# Mutating a minibinder against a GT23 domain-containing protein

The target was a GT23 domain-containing protein from [Myrmecia] bisecta.

Target sequence: MPGQWVNLERRGLQKLWHPAPFLKQATAEVLREFQQKPAPHVAFHVRGGDKFAEDQRGKRMSTRPEHLVASFRAQYPSVQGGTCMLIGDDHKLLDQTAALVRQHLHCTVLRRGIEAGSKHEQAEFNGLPLEQRCAATHRLVVDLEVMAQAEYFVGSATSGMLFLVRSLRHAVYHKPPDTCVEASAVLS

Starting minibinder: NDLEFLKEVFETVESQEEVKEEFKDVDLDELEKKIEKLAEEKGSEKYRMALMILSLIKIVVYLP

Structure prediction before any mutation:
């Protein structure tokens, strides 16, 4: 029954997912920092969809930091300690998630994301100078690779980026499917 | 339809350069919004895979 969409994951990634050597090197540096800290290693993708999509209200649902952490704990109630890598585009949401993972998972927190006071929307991205758009895309590739290679990954079930990370974990890195935790999203 | 267009082109491209050429005049953000709505309404794995493919295409198009 998979029909004509089956195996597109593997074929698509084999054809098109070829990070340049400098991006592979940048990824290796991030992974080394992450992996040198105590296990387990859990990556969280923290998305600020509600605020970034106010003009598109109802088009995109968002997963609150509480739901990300709760979803991981529900799936892996015995996994705690270690190191949590938080990846996102909203400083306030990253702060909230950091507090939650420290409180409930007792992990050391590493962060990757935009600087304080910055928010990223599609319209704002498209208006950036080419150099800045390239730099943002390079950061995204590194972040996707880190999330794909982390021991555990948690993200929002409404995101195309989550599905891309899921596919990388499955088809490229052969991670167990249940280590990709899809947290539910709700309208706020 | 947009979903079949995406699938057909994706099956035929063999490189990042071909993706850049095939999608250079396509409004990828508009296409994503349409497929996201279908994915929310129907929830099938087909639409989740389509969103994965589209995310991959967008990254390839934005890479220098």
């Amino acid at each position: 029954m998979p029909g004509q969409w089956v195996n597109l994951e593997r074929r698509g990634l084999q054809k098109l997912w070829h990070p340049a050597p400098f991006l592979k090197q940048a990824t290796a540096e991030v992974l080394r920092e992450f992996q040198q800290k105590p296990a387990p290693h859990v990556a969280f993708h923290v998305r600020g969809g509600d605020k970034f999509a106010e003009d598109q209200r109802g088009k995109r649902m968002s997963t609150r930091p509480e739901h990300l952490v709760a979803s991981f704990r529900a799936q892996y109630p015995s996994v705690q300690g270690g190191t949590c890598m938080l990846i996102g585009d909203d400083h306030k949401l990253l702060d909230q998630t950091a507090a939650l993972v420290r409180q409930h998972l007792h992990c050391t927190v590493l962060r990757r994301g935009i600087e304080a006071g910055s928010k990223h929307e599609q319209a704002e991205f498209n208006g950036l100078p080419l150099e800045q758009r390239c730099a943002a895309t390079h950061r995204l590739v590194v972040d996707l690779e880190v999330m794909a290679q982390a021991e555990y990954f948690v993200g929002s079930a409404t995101s195309g980026m989550l599905f891309l990370v899921r596919s990388l974990r499955h088809a490229v890195y052969h991670k167990p499917p249940d280590t990709c935790v899809e947290a539910s999203a709700v309208l706020s | 339809n947009d979903l079949e267009f995406l699938k057909e082109v994706f099956e035929t491209v063999e490189s990042q350069e071909e993706v850049k050429e095939e999608f250079k005049d396509v409004d990828l953000d508009e296409l994503e919004k349409k497929i996201e709505k279908l994915a929310e309404e129907k929830g099938s794995e087909k639409y989740r895979m389509a969103l994965m493919i589209l995310s991959l295409i967008k990254i390839v198009v934005y890479l220098p």

All structures and binding effects here were computed rather than measured, and may be mistaken.

## 1. Asp29→Thr + Pro64→Phe

We began with the starting design as the template. Its Asp29, in helix 3, hydrogen-bonded to target Asn126, while its terminal Pro64 rested against target Cys134 and His138. Together, the mutations were predicted to be severely damaging, and the template stayed. The mutant could not be placed reliably on the target, so we could not tell whether the shorter threonine, the bulky ring or both were responsible.

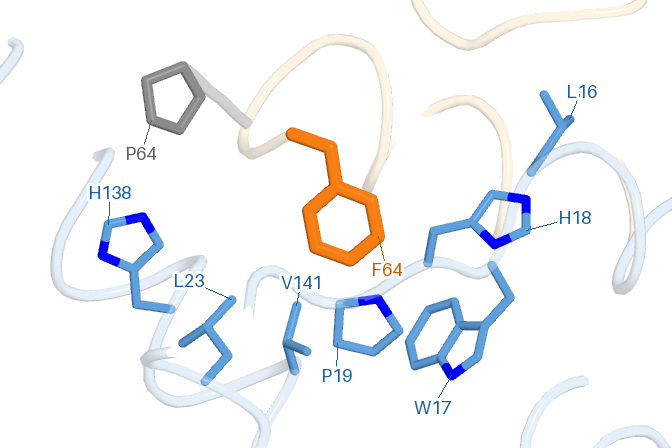
Pro64→Phe, with the mutant laid onto the template's pose, showing the old side chain in gray, the new in orange, and target residues including His138 and Val141 in blue. These views use one predicted model apiece and draw its polar contacts as dashes; the text goes by what most predictions agree on, which may be fewer bonds.

## 2. Phe10→Tyr

In the binder's first helix, Phe10 lay across target Leu8, Gly12 and Leu16. With tyrosine there, predicted binding was far weaker, and we kept the template. Again, no trustworthy pose emerged. Tyrosine adds only a hydroxyl, and a close-fitting, greasy patch may accommodate that polar group poorly.

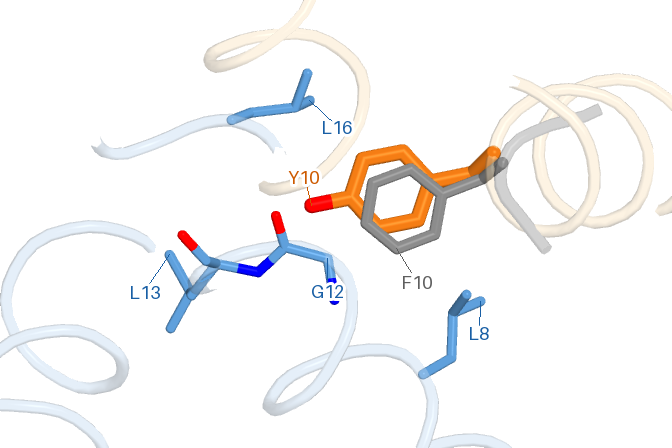
Phe10→Tyr with target Leu8, Gly12, Leu13 and Leu16.

## 3. Ser55→Met

Ser55, in binder helix 4, hydrogen-bonded to the backbone of target Gly160 and touched Leu164. The mutation was predicted to be damaging and was dropped. Methionine lost the hydrogen bond and leaned on target Gly160, Met161 and Leu164. It touched more of the target, but its long side chain may have been too large for the space.

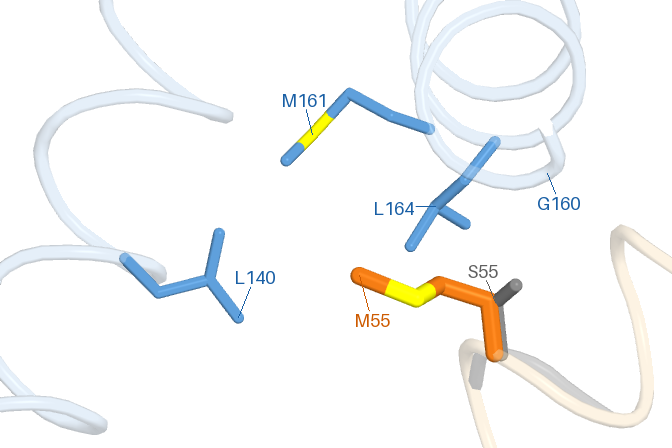
Ser55→Met with target Leu140, Gly160, Met161 and Leu164.

## 4. Lys7→Phe

Back in helix 1, the binder's Lys7 lay against target Gln4 and Trp5. Phenylalanine was predicted to be advantageous, and this mutant became the template. The ring met target Trp5 and Leu8, a hydrophobic pair that probably suited it better than a flexible, charged lysine. Nearby, binder Glu45 gained contact with Trp5, while binder Leu3 and Ile53 eased away from Trp5 and Leu8, respectively.

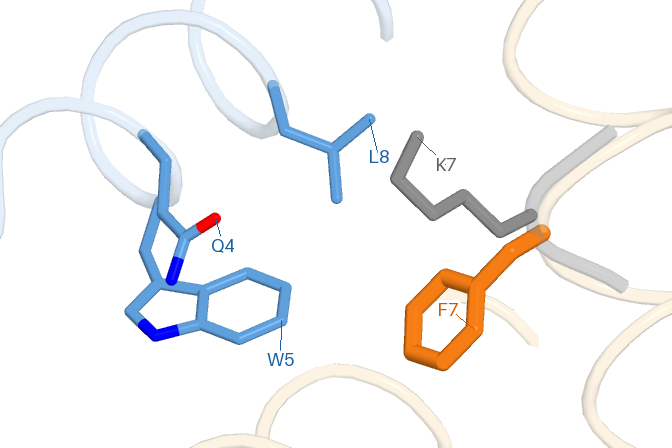
Lys7→Phe with target Gln4, Trp5 and Leu8.

## 5. Ala39→Val + Arg48→Lys

Ala39, in binder helix 3, had no lasting contact with the target. Arg48, in helix 4, rested on target Phe163, near the like charge of Arg166. Predicted binding was stronger for the pair, and both mutations joined Phe7 in the template.

Val39 reached target Thr158 and Phe163. Lys48 stayed on Phe163 and near Arg166, and formed a salt bridge with target Glu182, as arginine had in the starting design. Binder Leu51 and Ser55 also settled against target Gly160, though binder Met49 and Met52 left target Glu9. The added hydrophobic packing, the salt bridge or both could account for the gain.

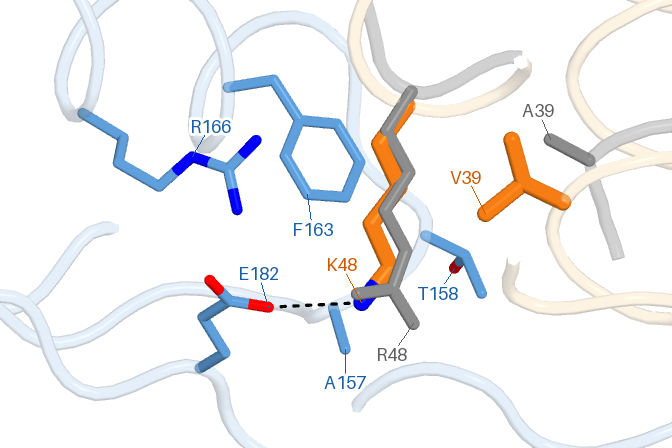
Ala39→Val + Arg48→Lys with target Thr158, Phe163, Arg166 and Glu182.

## 6. Thr12→Glu

The binder's Thr12, in helix 1, made no consistent contact with the target. Glutamate was predicted to be tolerated, with no clear gain, so the template stood. The new side chain found no steady partner either, and its charge presumably remained in solvent.

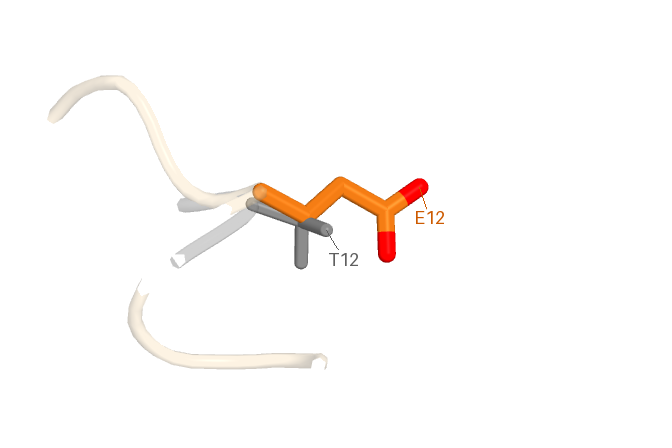
Thr12→Glu, with no target residue near enough to be drawn.

## 7. Lys48→Ser + Leu56→Ile

Both positions lay in binder helix 4. Lys48 touched target Phe163 and paired with Glu182, and Leu56 sat against target Leu16 and Trp17. Predicted binding became much weaker, and neither mutation was kept.

Ser48 still touched Phe163 but had no salt bridge. Ile56 held on to Leu16 and exchanged Trp17 for target Leu13 and Leu164. The missing charge pair may have mattered, as may isoleucine's branching close to the backbone, but this mutant could not separate them.

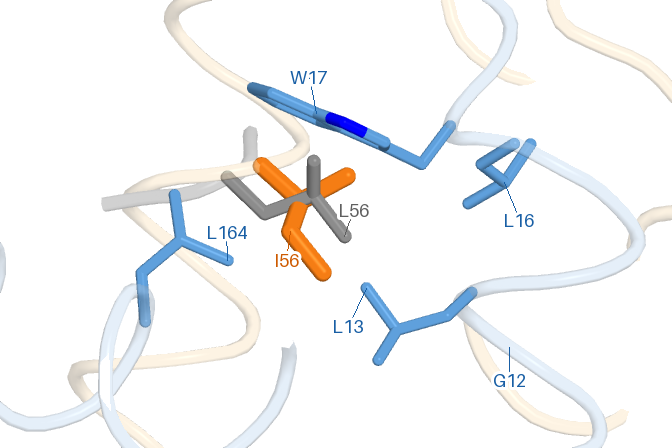
Leu56→Ile with target Leu13, Leu16, Trp17 and Leu164.

## 8. Phe10→Tyr + Met49→Lys

Here the binder's Phe10 covered target Leu8, Gly12 and Leu16, and its Met49, in helix 4, touched target Met1 and Trp5. The combination was predicted to be damaging, leaving the template in place.

Tyr10 hydrogen-bonded to the backbone of target Glu9 but lost Leu8, and Lys49 retained only Trp5. Binder Phe7 also came off Leu8, and binder Glu11 lost its backbone hydrogen bond to target Lys15. Tyrosine's earlier showing made it a suspect, perhaps because it shifted helix 1, although the lysine could have contributed.

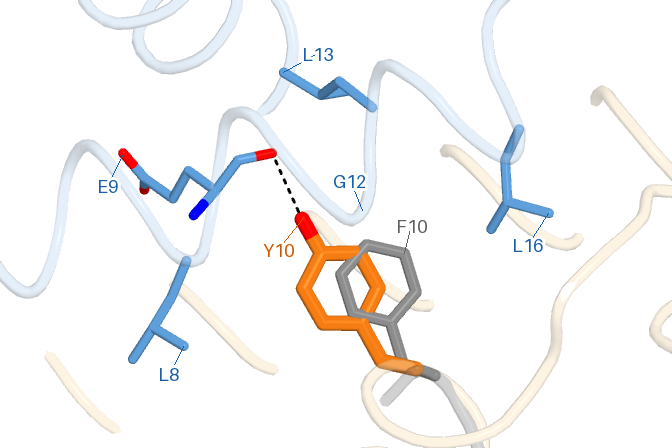
Phe10→Tyr with target Leu8, Glu9, Gly12 and Leu16.

## 9. Ile53→Tyr

Ile53, in binder helix 4, only grazed target Leu8. Tyrosine gave weaker predicted binding and was not retained. It pressed against Leu8 and hydrogen-bonded to the backbone of target Glu9, but binder Phe7 lost its own contact with Leu8. The large ring may have gained its contacts at the expense of a better-placed neighbor.

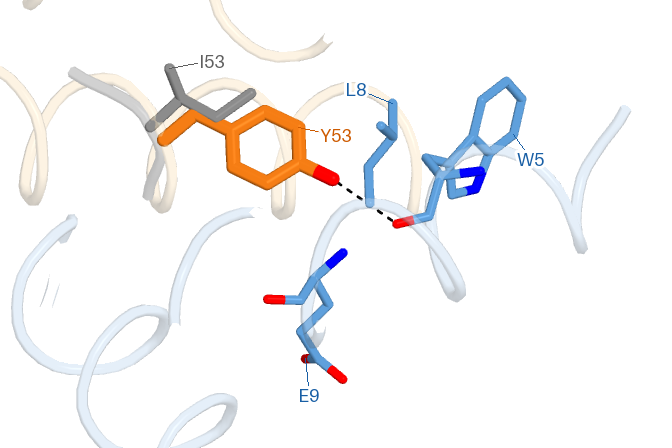
Ile53→Tyr with target Trp5, Leu8 and Glu9.

## 10. Leu56→Glu

This mutant changed only the binder's Leu56, which lay against target Leu16 and Trp17. It was predicted to be damaging, and the template kept its leucine. Glutamate touched Leu16 but, like isoleucine before it, lost Trp17. That suggested leucine's fit mattered, and placing a carboxylate among hydrophobic side chains probably carried a further cost.

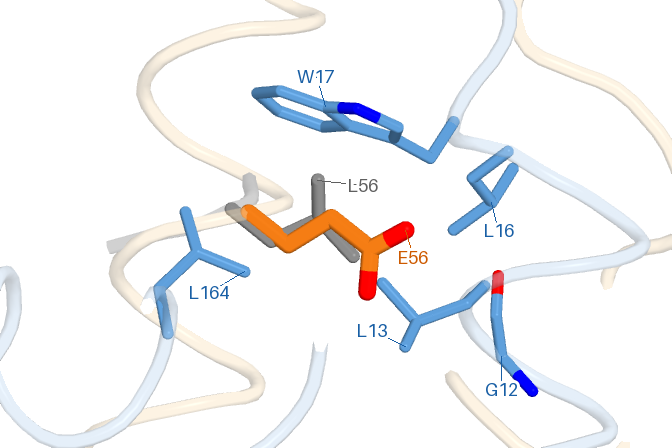
Leu56→Glu with target Leu13, Leu16, Trp17 and Leu164.

## 11. Lys46→Arg

In binder helix 4, Lys46 rested against target Trp5. Predicted binding was essentially unchanged with arginine, and so the template remained. Arg46 just brushed Trp5. The charge was preserved, and close packing from this position apparently counted for little.

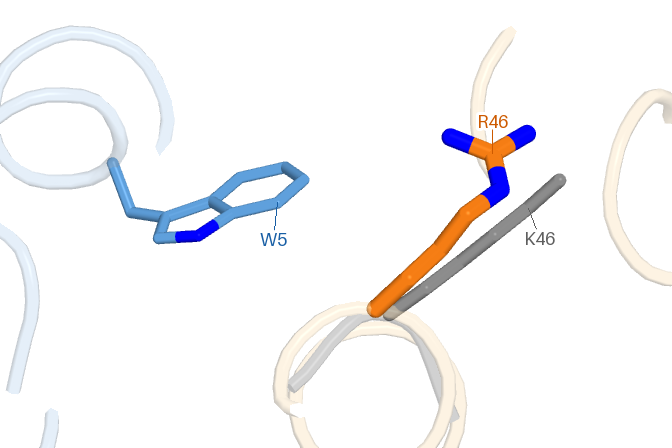
Lys46→Arg beside target Trp5.

## 12. Thr12→Glu + Gln16→Tyr

Binder Thr12 had no regular partner, whereas Gln16, in helix 2, touched target Leu16 and hydrogen-bonded to its backbone. For this mutant, predicted binding was weaker, and we set it aside.

Glu12 skimmed target Lys15, and Tyr16 kept both interactions with Leu16. Because Thr12→Glu alone had been predicted to be tolerated, the tyrosine was the likelier cause, though the contacts did not show why.

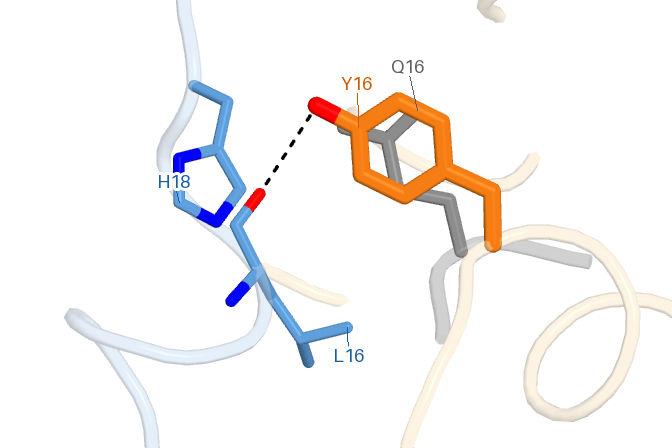
Gln16→Tyr with target Leu16 and His18.

## 13. Phe7→Leu + Gln16→Arg

The binder's Phe7 spanned target Trp5 and Leu8, while its Gln16 engaged target Leu16 through packing and a hydrogen bond. These mutations were jointly predicted to be damaging and were not carried forward.

Leu7 touched Trp5 but no longer Leu8. Arg16 hydrogen-bonded to the backbones of target Leu16 and His18, and its packing moved from Leu16 to His18. Thinner coverage of the target's leucines was a plausible reason, with either mutation potentially responsible.

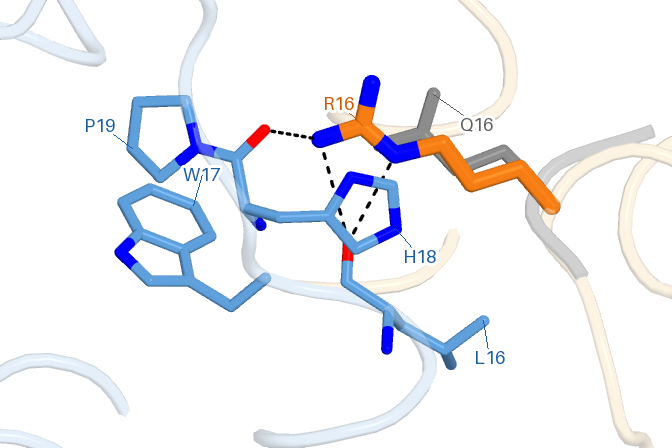
Gln16→Arg with target Leu16, Trp17, His18 and Pro19.

## 14. Ile53→Val

We returned to binder Ile53 and its faint contact with target Leu8. Valine was predicted to be tolerated, without displacing the template. It touched Leu8 just as lightly, and binder Asp29 lost its hydrogen bond to target Asn126 at no evident cost. Set beside the tyrosine mutant, this suggested that position 53 could shrink more easily than it could take a large ring.

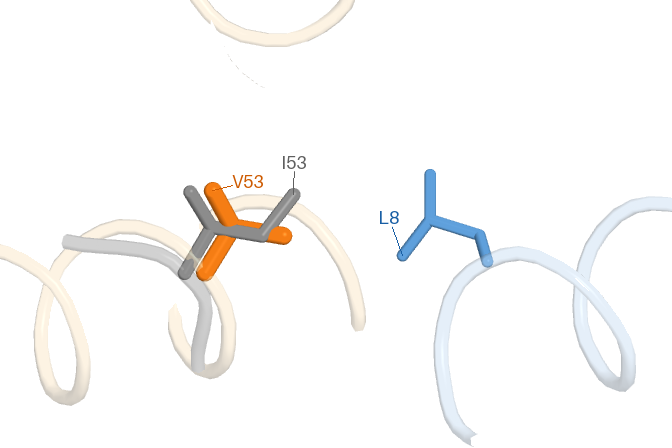
Ile53→Val beside target Leu8.

## 15. Ser55→Thr

Binder Ser55 now touched target Gly160 and Leu164 and still hydrogen-bonded to the Gly160 backbone. Threonine left predicted binding about the same, so serine stayed. Like methionine, it lost the hydrogen bond and contacted target Gly160, Met161 and Leu164. The bond therefore seemed dispensable, and size better explained the difference between those mutants.

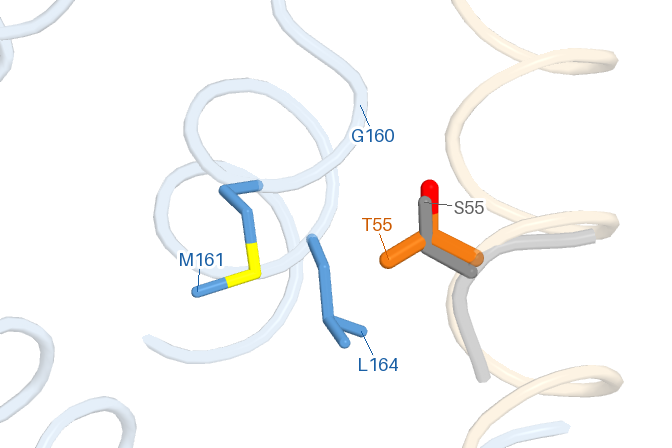
Ser55→Thr with target Gly160, Met161 and Leu164.

## 16. Leu63→Ser + Pro64→Leu

In the binder's tail, Leu63 lay on target Thr137 and Pro64 on target Cys134. Changing both was predicted to be damaging, and the template was retained. Ser63 scarcely reached Thr137, Leu64 still touched Cys134, and binder Glu40 lost its salt bridge to target Arg60. Reduced packing at position 63 or a looser tail without proline might explain the result.

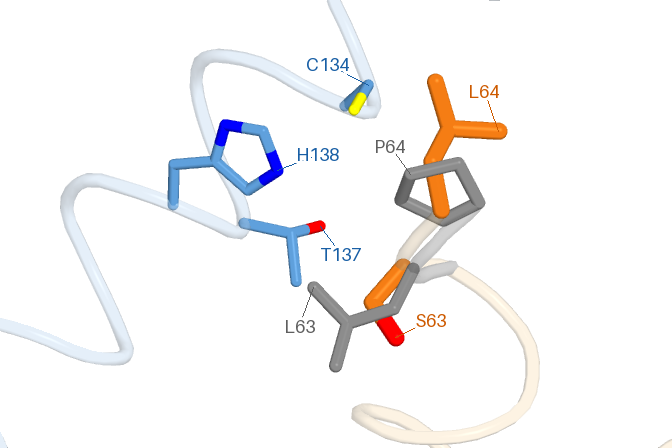
Leu63→Ser + Pro64→Leu with target Cys134, Thr137 and His138.

## The best design and what the predictions favored

The best design was mutant 5, carrying Lys7→Phe + Ala39→Val + Arg48→Lys. Its predicted binding was far stronger than that of the starting design, and its interface was modelled with confidence.

Final minibinder: NDLEFLFEVFETVESQEEVKEEFKDVDLDELEKKIEKLVEEKGSEKYKMALMILSLIKIVVYLP

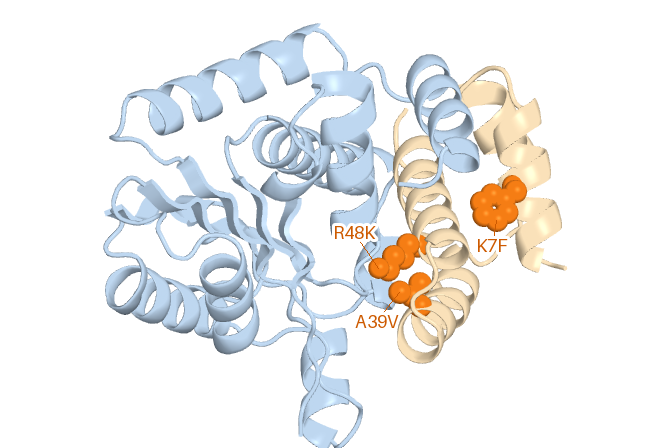
The whole final complex, with the target in pale blue, the binder in pale orange and the side chains that differ from the start as orange spheres.

The predictions favored hydrophobic cover for the target's first helix and the adjoining Trp17. That meant phenylalanine at binder position 7 for target Trp5 and Leu8, phenylalanine at 10 for Leu8, Gly12 and Leu16, and leucine at 56 for Leu16 and Trp17. Around target Phe163, they favored binder Val39 and Lys48 as a pair, the valine adding packing and the lysine reaching target Glu182. Binder Leu51, Met52 and Ile59 added hydrophobic contacts but were never varied.

Modest side chains suited binder positions 53 and 55, with isoleucine or valine at the first and serine or threonine at the second. Glutamate at 12 and arginine at 46 made little difference. Gln16, Met49 and the Leu63–Pro64 tail were best left alone, although they were changed only in double mutants.

The substitutions to avoid on the binder were tyrosine at 10 or 53, methionine at 55, glutamate at 56, and the pairs Ser48 with Ile56 and Thr29 with Phe64. Several mutants gained a hydrogen bond yet had weaker predicted binding, so this target appeared to reward a close hydrophobic fit more than extra polar contacts.